# Designing a minibinder against the sporulation protein YyaC

The target is the bacterial sporulation protein YyaC, or possibly one domain of it: MPVYYDSREFMTPDLIGSDISRILDKNIGATQKLVILCIGSDRSTGDCLGPLIGYKLAQLISPSDDVAVFGTLSHPVHAVNLLETINRIHRIYNDPFIIAIDASLGRRDHIGYITLGSGALRPGLGVKKKLPEVGDIHITGIVNLSGGVDTVILQTTRLATIMTLADAIASGLSKAIHSVTCQASCPLL

The starting design is a helical minibinder of 85 residues: SRAEELLARIRNHPLLESMSSDERVVLYASLPKELRLPGSMKLLPRAAKRVKRAFERRGGDFEAFRRRMVEIGRKVLEAIRREDQ

Folding the sequences together gives this model.
Amino acid sequence: MPVYYDSREFMTPDLIGSDISRILDKNIGATQKLVILCIGSDRSTGDCLGPLIGYKLAQLISPSDDVAVFGTLSHPVHAVNLLETINRIHRIYNDPFIIAIDASLGRRDHIGYITLGSGALRPGLGVKKKLPEVGDIHITGIVNLSGGVDTVILQTTRLATIMTLADAIASGLSKAIHSVTCQASCPLL
Amino acid sequence: SRAEELLARIRNHPLLESMSSDERVVLYASLPKELRLPGSMKLLPRAAKRVKRAFERRGGDFEAFRRRMVEIGRKVLEAIRREDQ
């Protein structure tokens, strides 16, 4: 069901950007606000993917981009404040289109892969607390092996893996955001 | 590898700076066979096909668009070749 991308491949940001642009073209209404919700904390390499993407994305988008980003290194959106943040988004924006982003665990041969899927995700890598589902579409980065002890996974996740995932996702997202913003000014050719 | 290094130079070339992801996907799908890395190339045909369908739904001439992307790719490769001399 979800599409898988290898975060290490040079063309992955353009593939992601093109695929997200397709989804937005078909699904986002003219008056809907595009919201990027980056979920995670800055306390471990295993859970920092979301906030790191938010940090990178803030540097890549321009003032003319019509997008709101929630979840950065300075202001992370994590288990403690996720429900409050979701409520705040819906209070600020009448009908937001939300792309939810979080880290996930997977098979060894999927570490470093990005998933793009329709519908909500249930966030909270390594969190025992039940968290609300969120998002109209979701993006995950597969940061480590599933089935282990959560604390060990969070502490042993390689920073290099996280950085490669974050770079590809943030770059791909920024390309899709620019495409949506510039739709009327782009030539058909 | 040499192919990976060349692809990075193409991706970052000034002629591509203003191109959208859709334009880049179609351009990459048109590059010569020796630049078609196994992993990256397997996703490009389907992505380019989605771009084609979207382009034609809007009434565009996709074949003219594709030919322009092929020509830009050729110009970039030629420019890189000249720099290496």

The site centres on the target's N-terminal region, where a strand leads through a loop bearing Glu9 and Phe10 into a helix. That helix offers hydrophobic Met11 and Leu15 among polar Asp14, Ser18, Asp19 and Arg22. The binder's first helix lies by the loop, while its second and third meet the target helix, with the third also reaching the target's C-terminal tail.

All structures and changes in binding described here come from computer modelling, not from experiment. Each mutant is made from the best design so far and compared with it.

## The Glu9–Phe10 loop

Arg11Glu+Ser40Asp underperforms the starting design in silico by a wide margin. Originally, binder Arg11 lies against target Phe10 and hydrogen-bonds to its backbone, while binder Ser40 rests on target Glu9. The mutant cannot be placed on the target with confidence. Two new carboxylates near an acidic loop may be repelled, though neither can be blamed individually. Both are dropped.

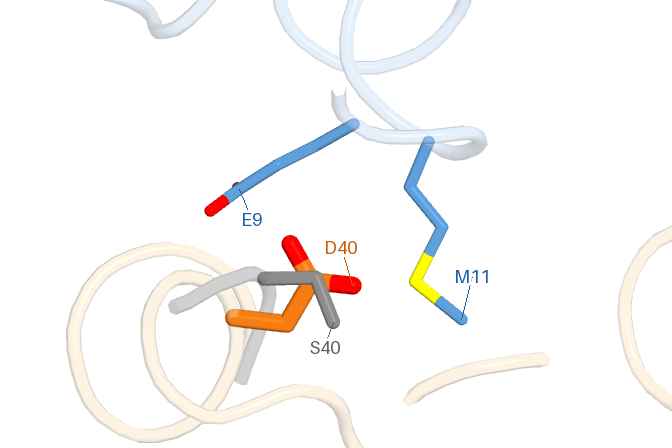
Ser40Asp near target Glu9 and Met11, with the mutant laid onto the earlier pose; in close-ups the old side chain is gray, the new one orange and target residues blue. In every panel, a dashed line is a polar contact in that particular model; the description keeps to bonds found in a majority of the models.

Glu4Asp also underperforms in silico and is not kept. Binder Glu4, on the first helix, only grazes target Phe10, and with aspartate the model settles on no reliable binding mode. The substitution keeps the charge and shortens the side chain, but so light a contact does little to explain the result.

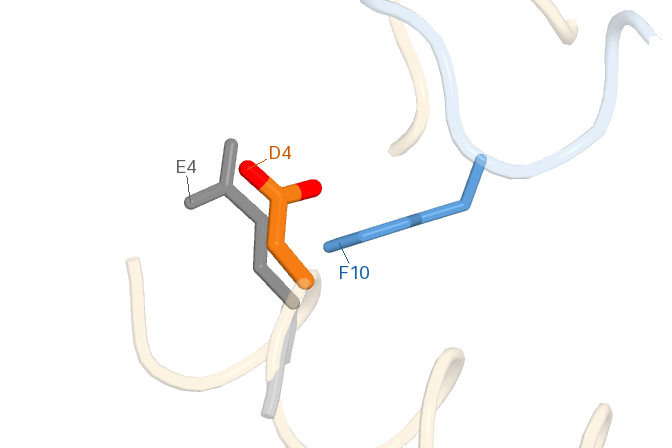
Glu4Asp beside target Phe10.

With Glu4Arg, the mutant outperforms the starting design in silico. The faint contact with target Phe10 gives way to an equally faint one with target Glu9. A long, positive side chain probably suits this acidic neighbourhood better than either carboxylate, even without close contact. This becomes the best design so far.

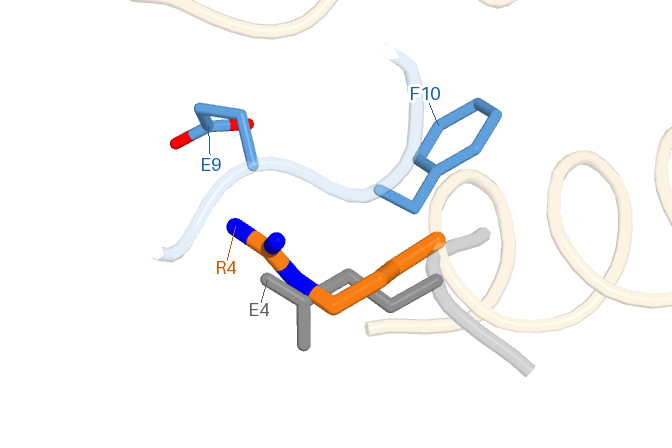
Glu4Arg with target Glu9 and Phe10.

## The target helix and C-terminal tail

Leu37Met+Arg58Tyr underperforms the Arg4 design in silico. Position 37, in a binder loop, trades a glancing contact with target Phe10 for one with Glu9. On the third helix, binder Arg58 forms a salt bridge with target Asp25 while sitting near the like charge of target Arg22; tyrosine merely brushes target Leu188. Losing the bridge may cost more than relieving the repulsion gains, although the two substitutions are not separated. Neither is retained.

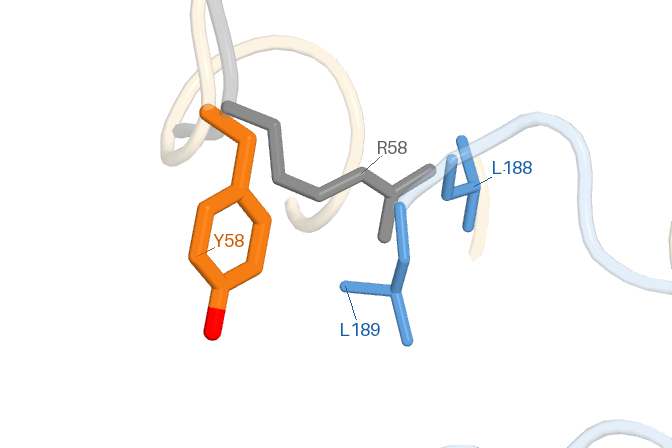
Arg58Tyr near target Leu188 and Leu189, with the old binder laid onto the new pose.

Val25Ala underperforms sharply in silico. Binder Val25, on the second helix, sits against target Leu15, and the alanine mutant has no dependable placement. Removing two methyl groups probably leaves a gap in the hydrophobic packing near the middle of the interface. Valine stays.

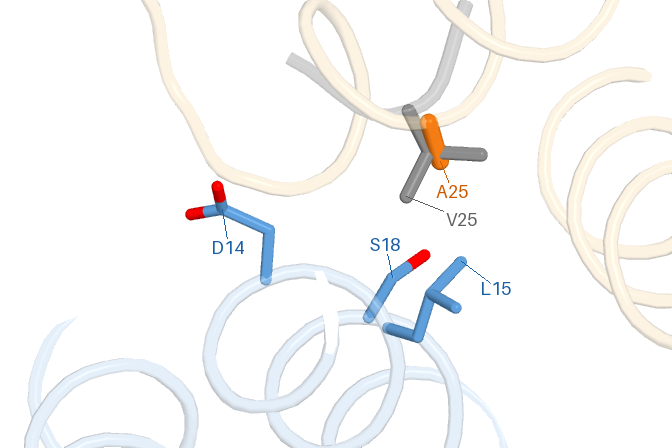
Val25Ala facing target Asp14, Leu15 and Ser18.

For Ser21Asp+Leu43Ile, the in silico result is again a large underperformance. Binder Ser21 fits against target Asp14, Gly17 and Ser18, and binder Leu43 against target Tyr5 and Leu15. With both replaced, the modelled complex is too uncertain to read. Aspartate would put a negative charge beside target Asp14, while isoleucine branches closer to the backbone and could fit the hydrophobic patch less well. Either could be responsible, and the pair is discarded.

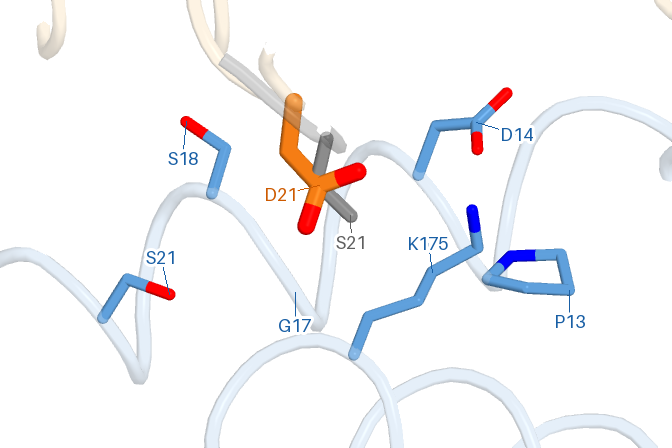
Ser21Asp among target Pro13, Asp14, Gly17, Ser18, Ser21 and Lys175.

Asp22Gln+Phe55Tyr underperforms the best design so far in silico. Binder Asp22 hydrogen-bonds to target Ser18 and forms a salt bridge with target Arg22, whereas glutamine simply rests on that serine. Binder Phe55 lies on target Leu188 and Leu189, but tyrosine makes no lasting contact. Elsewhere, binder Leu7 gains contact with target Met11, and binder Arg50 comes near the like charge of target Arg22. The lost charge pair and the lost packing are both plausible costs, and neither substitution goes forward.

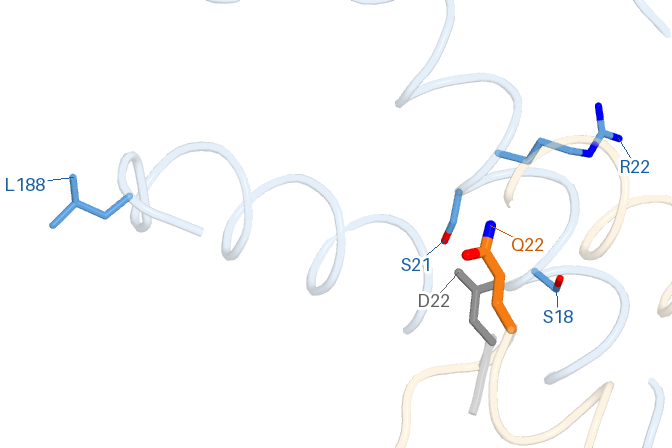
Asp22Gln with target Ser18, Ser21, Arg22 and Leu188.

## Along the binder's third helix

Ser40Thr+Arg50Asn outperforms the Arg4 design in silico. In that design, binder Ser40 only skims target Glu9, Met11, Thr12 and Leu15. Threonine hydrogen-bonds to the backbone of target Asp6 and settles against Glu9, perhaps because its extra methyl group helps orient the hydroxyl. At binder position 50, a salt bridge with target Asp19 is given up, and neutral asparagine lies against target Arg22 without repelling it. The gain belongs to the pair, and both substitutions are carried forward.

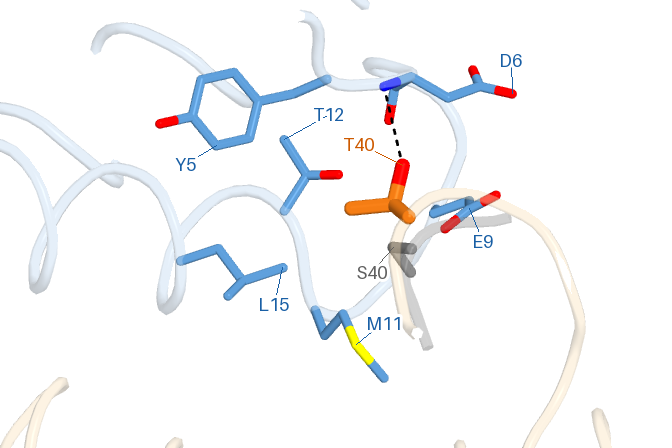
Ser40Thr with target Tyr5, Asp6, Glu9, Met11, Thr12 and Leu15.

Phe55Leu+Val70Ala underperforms this new design heavily in silico and is set aside. Binder Phe55 contacts target Leu188 and Leu189, which leucine fails to hold, and the binder adopts a different pose. Position 70, on the binder's fourth helix, has no stable contact with the target as either valine or alanine. Both substitutions remove hydrophobic bulk, so they could disturb the binder's own packing as well as its hold on the tail.

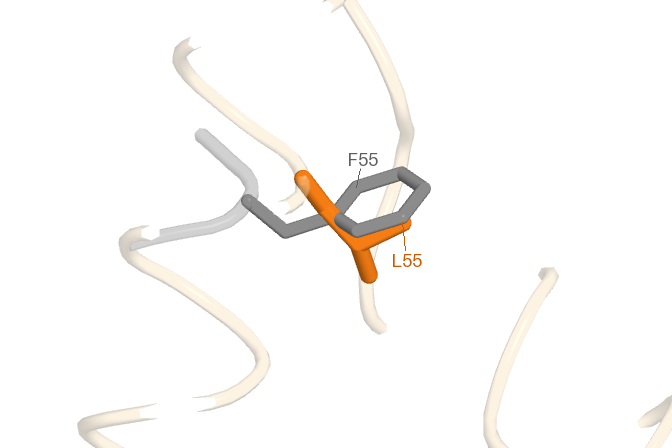
Phe55Leu with the old binder laid onto the new pose and no target residue close enough to draw.

## Around Phe10 and Asp14

Arg11Asn outperforms the best design so far in silico. Asparagine keeps the contact with target Phe10 but gives up the hydrogen bond that arginine makes to its backbone. On the second helix, binder Arg24 gains a salt bridge with target Asp14. One reading is that the shorter, neutral side chain lets the helices seat in a way that favors this charge pair. Asn11 joins Arg4, Thr40 and Asn50 in the best design so far.

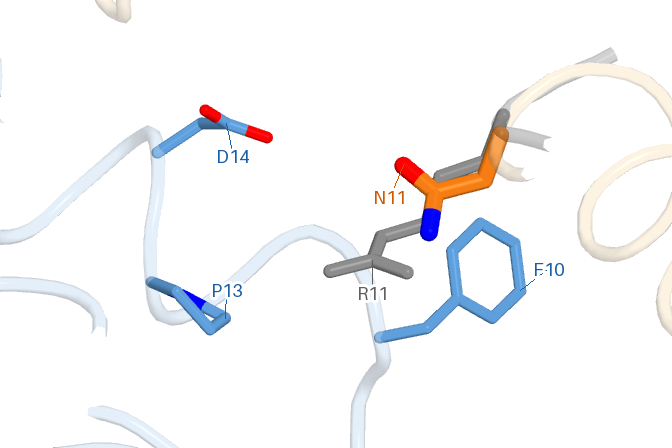
Arg11Asn near target Phe10, Pro13 and Asp14.

Ser21Asp, now on its own, underperforms severely in silico. Binder Ser21 here hydrogen-bonds to target Asp14 and fits closely against Asp14, Gly17 and Ser18; the aspartate mutant yields no trustworthy complex. A larger, negative group in this tight space would replace a hydrogen-bond donor with a repelling charge. That could account for the earlier Ser21Asp+Leu43Ile result too, leaving the effect of isoleucine unknown. Serine is kept.

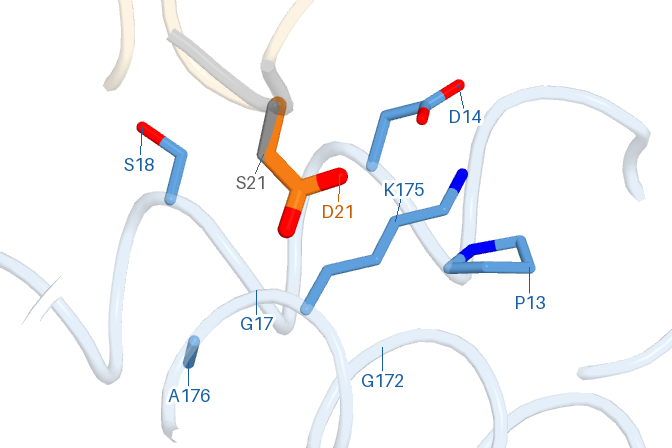
Ser21Asp with target Pro13, Asp14, Gly17, Ser18, Gly172, Lys175 and Ala176.

## The flanks and the hydrophobic centre

Phe55Leu alone underperforms the Asn11 design by a large margin in silico. Binder Phe55 has no persistent target contact in that design, yet with leucine the model can no longer position the binder reliably. The contacts do not explain this. The ring may support the binder's fold, an idea compatible with the earlier leucine and tyrosine mutants but not demonstrated by them. Phenylalanine remains.

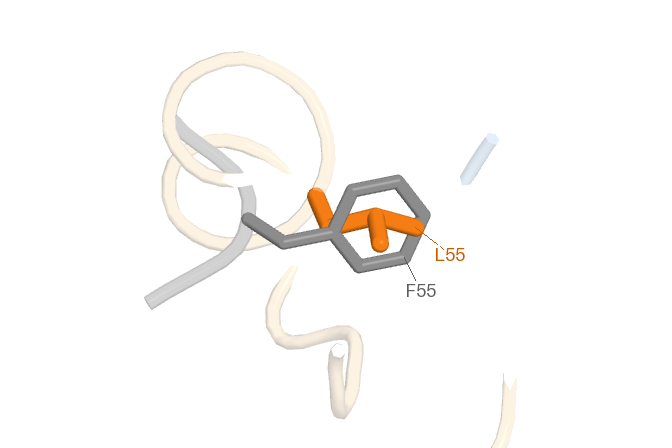
Phe55Leu with the mutant laid onto the earlier pose and no target residue near enough to draw.

Leu7Tyr strongly underperforms in silico and is rejected. Leucine and tyrosine at this first-helix position both lie against target Phe10. However, the mutant loses the salt bridge from binder Arg24 to target Asp14 and the hydrogen bond from binder Thr40 to the target Asp6 backbone. The bulkier ring appears to preserve the local contact while shifting the rest of the binder.

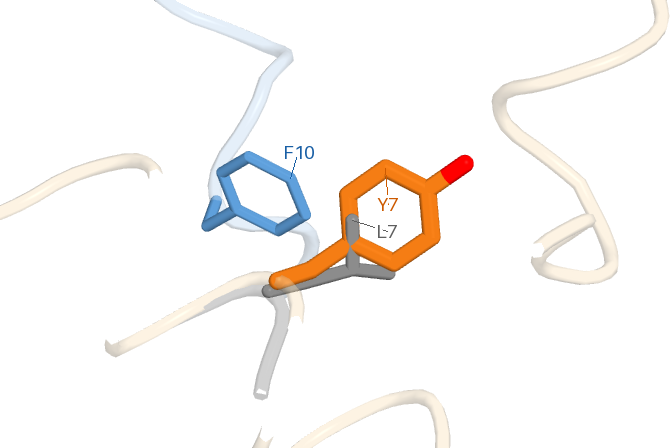
Leu7Tyr against target Phe10.

In silico, Ala8Glu+Phe55Leu underperforms greatly as well. Binder Ala8 just reaches target Phe10, binder Phe55 has no consistent target partner, and the mutant's placement is unresolved. Because Phe55Leu alone gives a similar outcome, little can be said about glutamate at position 8 except that it does not rescue the design. Both are left behind.

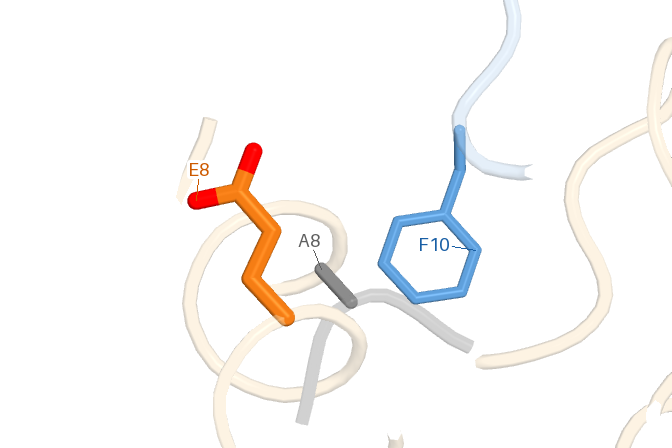
Ala8Glu next to target Phe10.

Asn11Arg+Ser18Gly underperforms the best design so far in silico. Binder Arg11 keeps contact with target Phe10 and regains the hydrogen bond to its backbone, while binder loop position 18 stays without a regular target contact. The first helix's contacts rearrange: Arg4 and Ala8 now lie on target Phe10, and Leu7 moves from Phe10 to target Met11. Meanwhile, binder Arg24 loses its bridge to target Asp14, and binder Thr40 its bond to the target Asp6 backbone. This agrees with the earlier preference for asparagine, although glycine's flexibility may contribute. Asn11 and Ser18 stay in the binder.

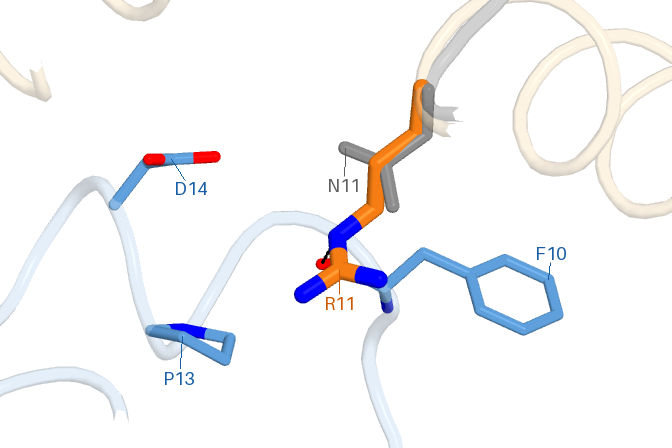
Asn11Arg with target Phe10, Pro13 and Asp14.

Leu44Ser underperforms by a long way in silico and is not adopted. Binder Leu44, on the third helix, sits against target Leu15, whereas serine scarcely reaches Met11 and Leu15. Binder Thr40 also loses its bond to the target Asp6 backbone and its contact with Glu9, and binder Leu43 comes away from target Val3. Leucine probably both covers the hydrophobic patch and holds this part of the helix against the target's strand.

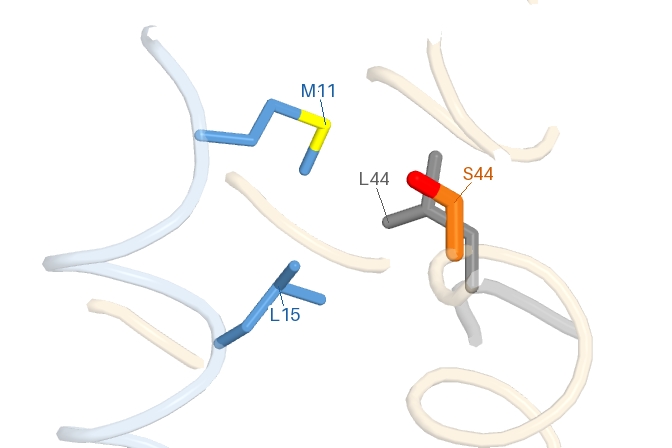
Leu44Ser facing target Met11 and Leu15.

## The resulting design

The best design overall carries Glu4Arg+Arg11Asn+Ser40Thr+Arg50Asn: SRARELLARINNHPLLESMSSDERVVLYASLPKELRLPGTMKLLPRAAKNVKRAFERRGGDFEAFRRRMVEIGRKVLEAIRREDQ

It far outperforms the starting design in silico, and its interface is predicted with confidence. In this model, binder Arg4 forms a salt bridge with target Glu9, and binder Arg58 hydrogen-bonds to the backbone of target Leu189.

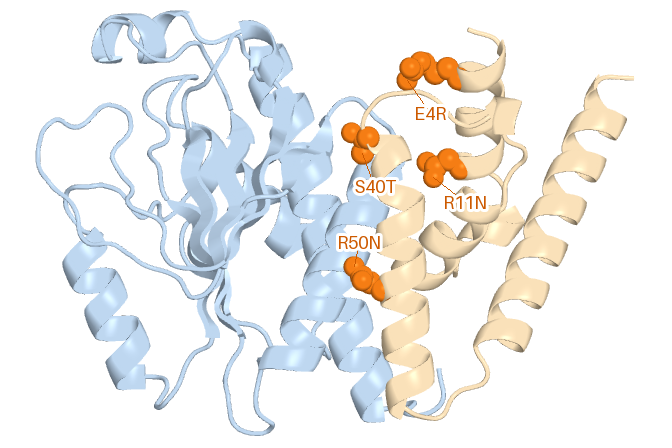
The whole final complex, with the target pale blue, the binder pale orange and side chains that differ from the start shown as orange spheres.

## What YyaC asks of a binder

The predictions favor a well-filled hydrophobic centre. Binder Val25, Leu43 and Leu44 cover target Leu15, with Leu43 extending to target Val3 and Tyr5, while binder Tyr28 and Met41 cover target Met11. The results at positions 25 and 44 argue most directly for keeping that bulk.

Around this centre, they favor polar side chains matched to their neighbours. Binder Arg4 meets target Glu9, binder Ser21 and Arg24 engage target Asp14, and binder Asp22 pairs with target Ser18 and Arg22. At target Phe10, the preferred residues are a compact Leu7 and a neutral Asn11. Binder Thr40, bonded to the target Asp6 backbone, and Asn50, lying on target Arg22, are supported as a pair.

The predictions disfavor acidic residues at binder positions 4 and 21, tyrosine at 7, alanine at 25 and serine at 44. They also favor keeping Phe55 over leucine, even where it makes no stable contact with the target. An individual hydrogen bond or salt bridge is not always worth preserving, since both Arg11 and Arg50 give one up on the way to a better predicted interface.